A largely helical surface that mixes long, charged side chains with hydrophobic ones poses a double problem: a binder must cover apolar groups while compensating any charge it takes out of water. Here the surface belongs to the protein with UniProt accession O67189, and the binder is a nanobody.

Target sequence: METTIFQFQKTFFTKPPKERVFVLHGEEQYLIRTFLSKLKEKYGENYTVLWGDEISEEEFYTALSETSIFGGSKEKAVVIYNFGDFLKKLGRKKKEKERLIKVLRNVKSNYVFIVYDAKLQKQELSSEPLKSVASFGGIVVANRLSKERIKQLVLKKFKEKGINVENDALEYLLQLTGYNLMELKLEVEKLIDYASEKKILTLDEVKRVAFSVSENVNVFEFVDLLLLKDYEKALKVLDSLISFGIHPLQIMKILSSYALKLYTLKRLEEKGEDLNKAMESVGIKNNFLKMKFKSYLKANSKEDLKNLILSLQRIDAFSKLYFQDTVQLLRDFLTSRLEREVVKNTSHGG

Starting nanobody: QLQLVETGGGLVKPGGSLRLSCVVSGFTFSDYEMAWVRQAPGKELEWVSDISRSGDYTYYEDSVKGRFTISTDNAKNTLYLQMSSLKPEDTAVYYCARDDWYEGSPFDYWGQGTQVTVSS

All structures and outcomes here are computed predictions, untested by experiment. Numbering runs sequentially along each chain and follows no antibody scheme. Each design mutates the working design, the best nanobody so far, which at the outset has no reliably modelled position on the target.

## Design 1: positions 33, 101 and 108

Put simply, E33->R, W101->S and D108->F probably make the nanobody stick less tightly, as modelled. They remove two acids and a large aromatic ring from CDR1 and CDR3. Neither version docks convincingly, so contacts cannot explain the result, and the starting sequence is kept.

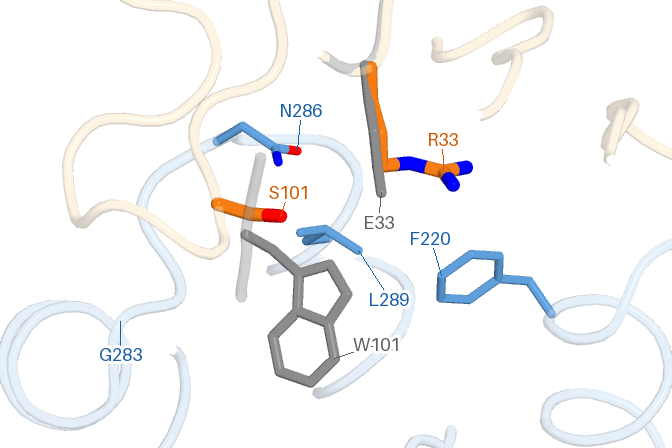
W101->S and E33->R near target F220, G283, N286 and L289, with the old binder laid onto the new pose, old side chains gray, new ones orange and target residues blue. Only one of the repeated predictions is pictured each time, with dashes for its possible hydrogen bonds; the text counts only contacts that most of the models share.

## Design 2: positions 53, 59 and 102

The R53->K, Y59->E and Y102->D variant probably shows poorer predicted binding. Two tyrosines, in CDR2 and CDR3, become acids, but the placement remains too uncertain to interpret. The mutations are dropped.

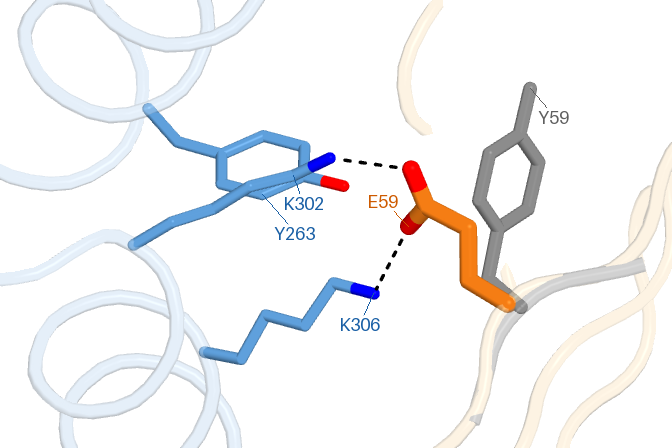
Y59->E near target Y263, K302 and K306, with the old binder laid onto the new pose.

## Design 3: positions 101, 102 and 105

Predicted affinity after W101->L, Y102->W and S105->T stands far above that of the working design. A defined complex now appears. In CDR3, L101 lies against target Y30, L153 and L181, while W102 meets target L153, V154, K157, K185 and V188. Both backbones hydrogen-bond to target Y30, and that of W102 also to target K185.

Lysine's hydrocarbon stem can rest against a ring, so this patch plausibly suits hydrophobic side chains despite its charges. T105 makes no lasting contact, but no single mutation can be credited. All three are carried forward.

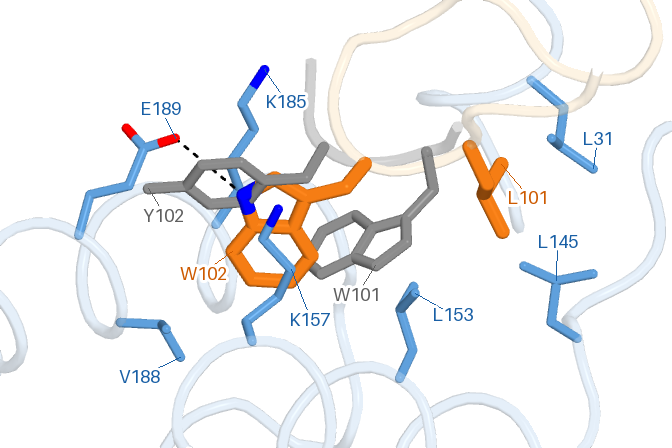
Y102->W and W101->L among target L31, L145, L153, K157, K185, V188 and E189.

## Design 4: positions 35, 54 and 56

With A35->S, S54->D and D56->S in place, computed binding is weaker than for the working design. None of these CDR1 and CDR2 positions steadily touches the target before or after, leaving the loss unexplained. None is kept.

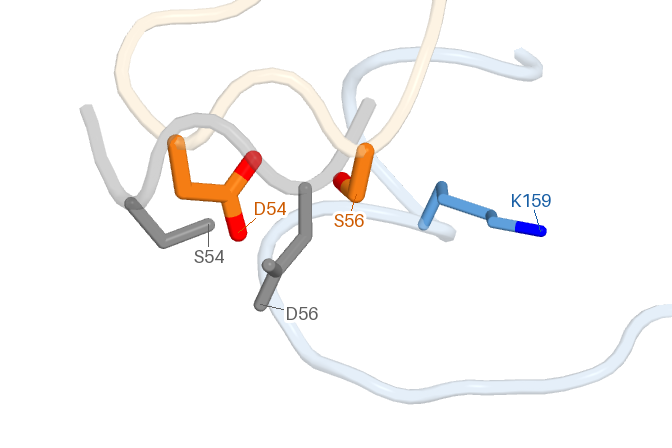
D56->S and S54->D near target K159.

## Design 5: position 50

Judged against the working design, the D50->E variant's modelled hold is neither firmer nor looser. The longer CDR2 acid exchanges a salt bridge to target K156 for one to target R149, which may be an even trade. Added packing by binder Y59 and D108 brings no net benefit, and D50 stays.

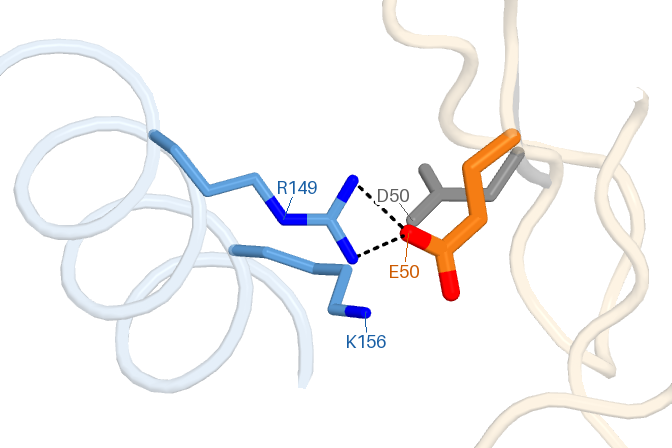
D50->E with target R149 and K156.

## Design 6: position 61

E61->A is predicted to make the nanobody stick slightly more tightly. The mutation removes a framework charge, but neither residue engages the target, so the contacts offer no reason. A61 joins the working design.

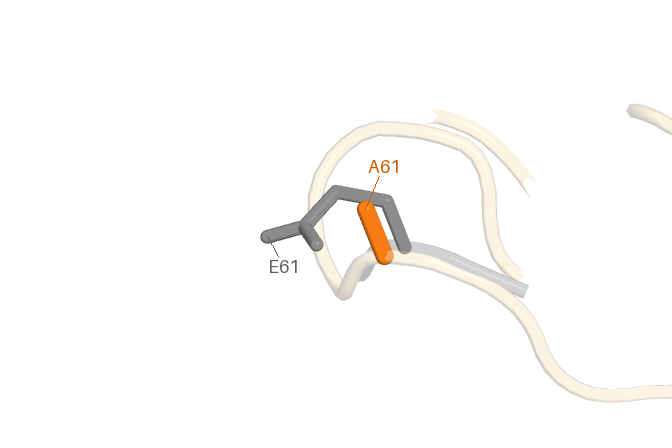
E61->A, with no target residue close enough to be drawn.

## Design 7: positions 35 and 61

The A35->S and A61->E variant shows far poorer predicted binding and is discarded. S35 only grazes target R149, and E61 has no partner. Elsewhere, binder Y95, L101 and F107 lose contacts with target K10, L145 and Q9, respectively. Serine 35 also features in Design 4 and may disturb the support of the loops, although it is never tested alone.

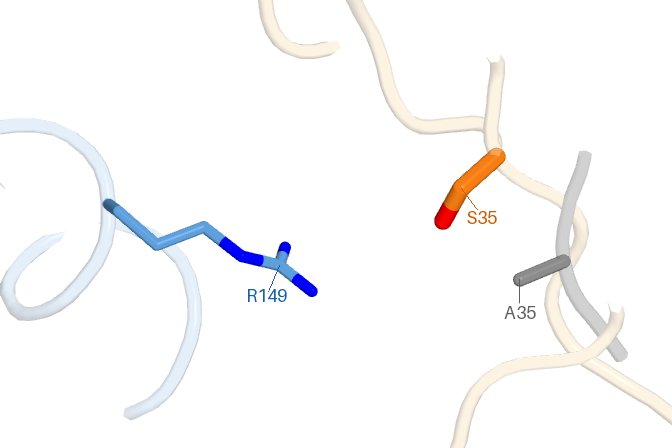
A35->S beside target R149.

## Design 8: position 101

Computed affinity after L101->F stands above that of the working design. Phenylalanine keeps leucine's backbone hydrogen bond to target Y30 and its packing against target Y30, L145, L153 and L181. The ring presumably fills this apolar patch better, though size alone is no guarantee, since the starting nanobody has tryptophan here.

Binder W102 gains a hydrogen bond to the backbone of target L153 and shifts its packing from target V188 to V154, while binder D99 loses a salt bridge to target R149. F101 is adopted.

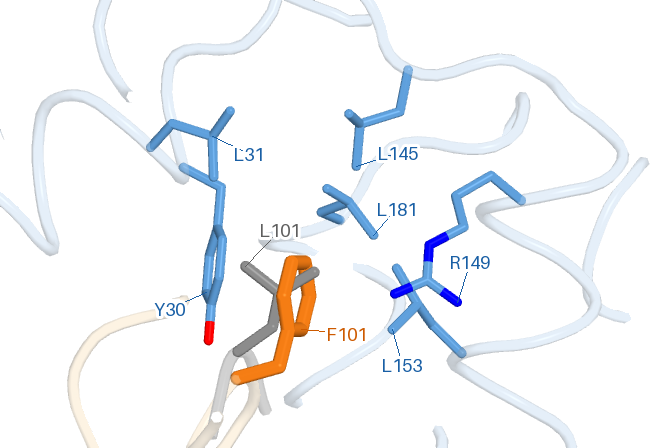
L101->F among target Y30, L31, L145, R149, L153 and L181.

## Design 9: positions 31, 61 and 104

With D31->S, A61->E and G104->D in place, predicted binding is far weaker. In CDR3, G104 merely brushes target T34, whereas D104 hydrogen-bonds to target Y30 and forms salt bridges with target R33 and K185. Positions 31 and 61 stay out of contact.

Binder Q39 loses its bond to target Q7, however, and CDR2 rearranges its contacts around target K156. The new ion pairs may not repay the cost of dehydrating an acid or losing glycine's flexibility, but the other mutations could share the blame. All are dropped.

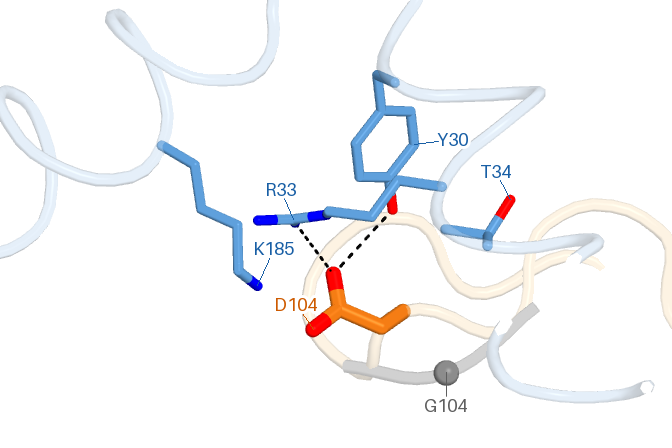
G104->D with target Y30, R33, T34 and K185.

## Design 10: positions 33 and 61

Judged against the working design, the E33->Q and A61->E variant has a looser predicted hold. In CDR1, E33 rests against target K156 and pairs with its charge, while neutral Q33 offers only a hydrogen bond. Binder W102 also loses its backbone bond to target Y30. The salt bridge may outweigh repulsion from nearby target E160, although E61 confounds the comparison. E33 and A61 remain.

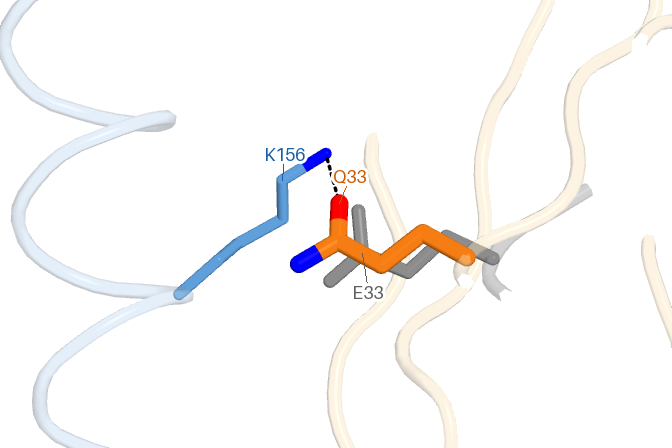
E33->Q beside target K156.

## Design 11: position 105

Put simply, T105->I is expected to make the nanobody stick more tightly. Both CDR3 side chains lie against target K38, and binder D50 loses its packing against target K156. Isoleucine may better suit the lysine's apolar stem, but the contacts show no clear cause. I105 is carried forward.

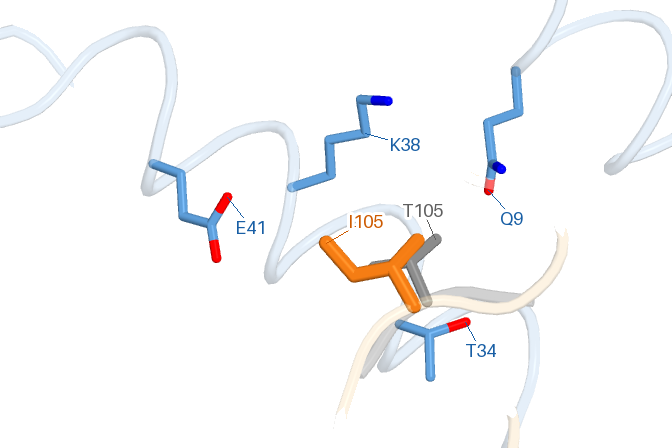
T105->I with target Q9, T34, K38 and E41.

## Design 12: positions 52 and 100

The S52->T and D100->T variant shows slightly better modelled binding. With its extra methyl group, T52 in CDR2 reaches target E160, which serine does not steadily touch. Binder E33 and R53 also gain contacts there, perhaps offsetting the backbone bonds that binder W102 and P106 lose. Position 100 sheds a charge but has no partner in either form. Both mutations are kept, their separate effects unknown.

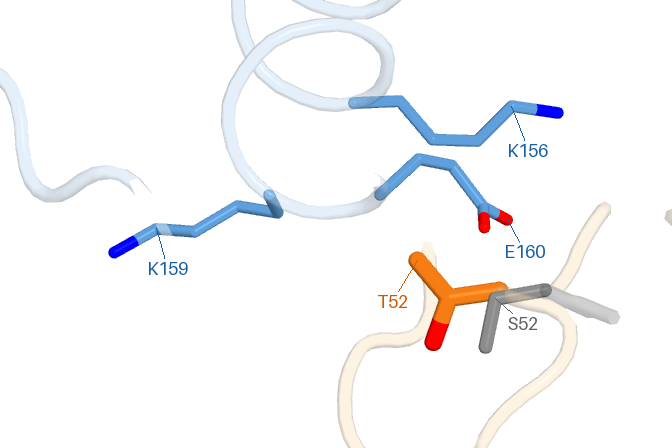
S52->T near target K156, K159 and E160.

## Design 13: positions 31, 56 and 105

Predicted affinity after D31->S, D56->E and I105->T stands about level with that of the working design, which is retained. Positions 31 and 56 remain clear of the target. I105 by now touches target Q9, F13 and K38. Threonine gives up F13 but packs against target T34 and hydrogen-bonds to its backbone. New backbone bonds from binder residues 106 to 108 may also compensate.

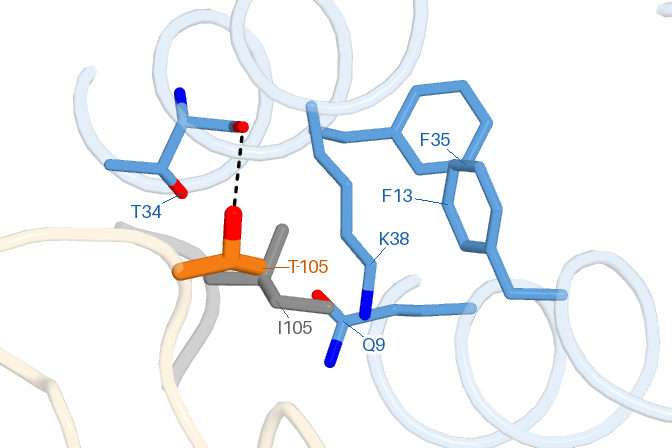
I105->T among target Q9, F13, T34, F35 and K38.

## Design 14: positions 33, 101 and 102

With E33->H, F101->V and W102->D in place, computed binding is far weaker, and the nanobody no longer docks reliably. The mutations remove an acid paired with target K156 and both rings that meet target L153 and L181. Losing this hydrophobic cover is a likely cause, though the three effects are inseparable. The variant is discarded.

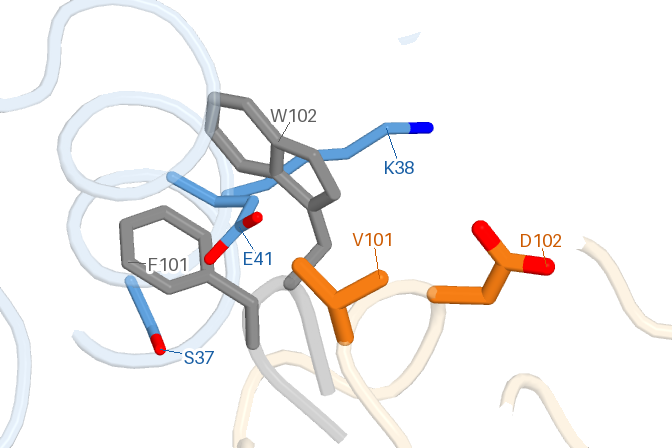
W102->D and F101->V near target S37, K38 and E41, with the old binder laid onto the new pose.

## Design 15: positions 101 and 106

Judged against the working design, the F101->V and P106->Q variant's predicted hold is far looser. Valine scarcely reaches target Y30, L145, L153 and L181, all of which phenylalanine packs against. Q106 keeps proline's contacts with target F6 and L31 and adds a backbone bond to target Q9. An underfilled patch seems the likelier cause, although losing proline's rigidity could contribute. Neither mutation is kept.

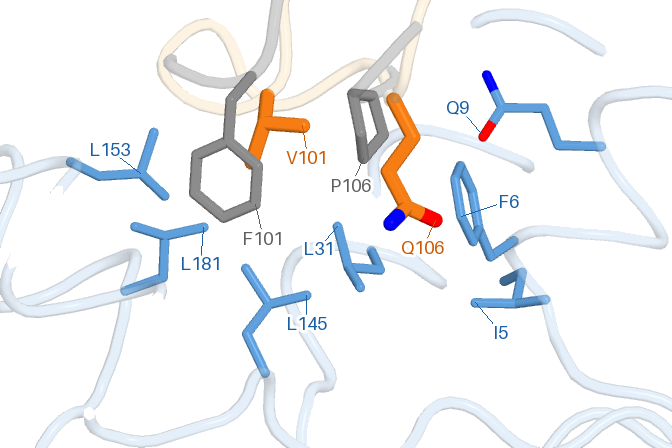
F101->V and P106->Q with target I5, F6, Q9, L31, L145, L153 and L181.

## What the target asks of a binder

Design 12 is the best overall, with predicted binding far stronger than at the start. It carries S52->T, E61->A, D100->T, W101->F, Y102->W and S105->I.

Final nanobody: QLQLVETGGGLVKPGGSLRLSCVVSGFTFSDYEMAWVRQAPGKELEWVSDITRSGDYTYYADSVKGRFTISTDNAKNTLYLQMSSLKPEDTAVYYCARDTFWEGIPFDYWGQGTQVTVSS

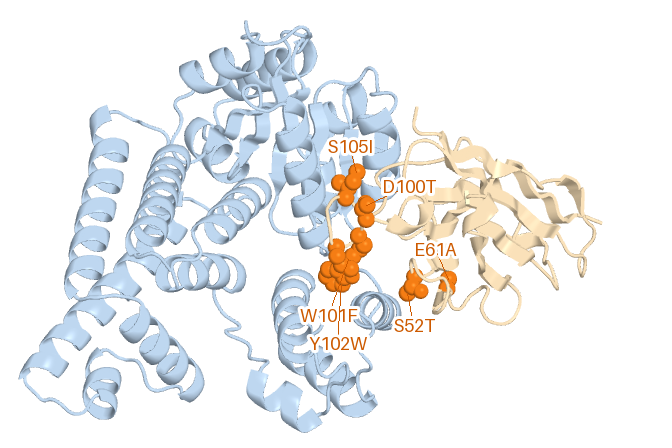
The final complex, with the target pale blue, the binder pale orange and side chains that differ from the start as orange spheres.

The predictions favor a hydrophobic CDR3, with phenylalanine at 101 against target Y30, L145, L153 and L181, and tryptophan at 102 against target L153, V154, K157 and K185. Binder P106 covers target F6 and L31. Isoleucine is preferred at 105, although threonine keeps pace in one combination.

Around this core, the favored design has acids at 33, 50 and 99 paired with target K156, and glutamate is tolerated at 50. Binder T52 and R53 meet target E160, while framework Q39, E44, L45, Y95 and W110 contact the target's N-terminal segment.

The predictions disfavor glutamate at 61 and, on the evidence of combined mutations only, small residues at 101, aspartate at 102 or 104, serine at 35 and loss of the acid at 33. Extra salt bridges do not by themselves ensure stronger predicted binding.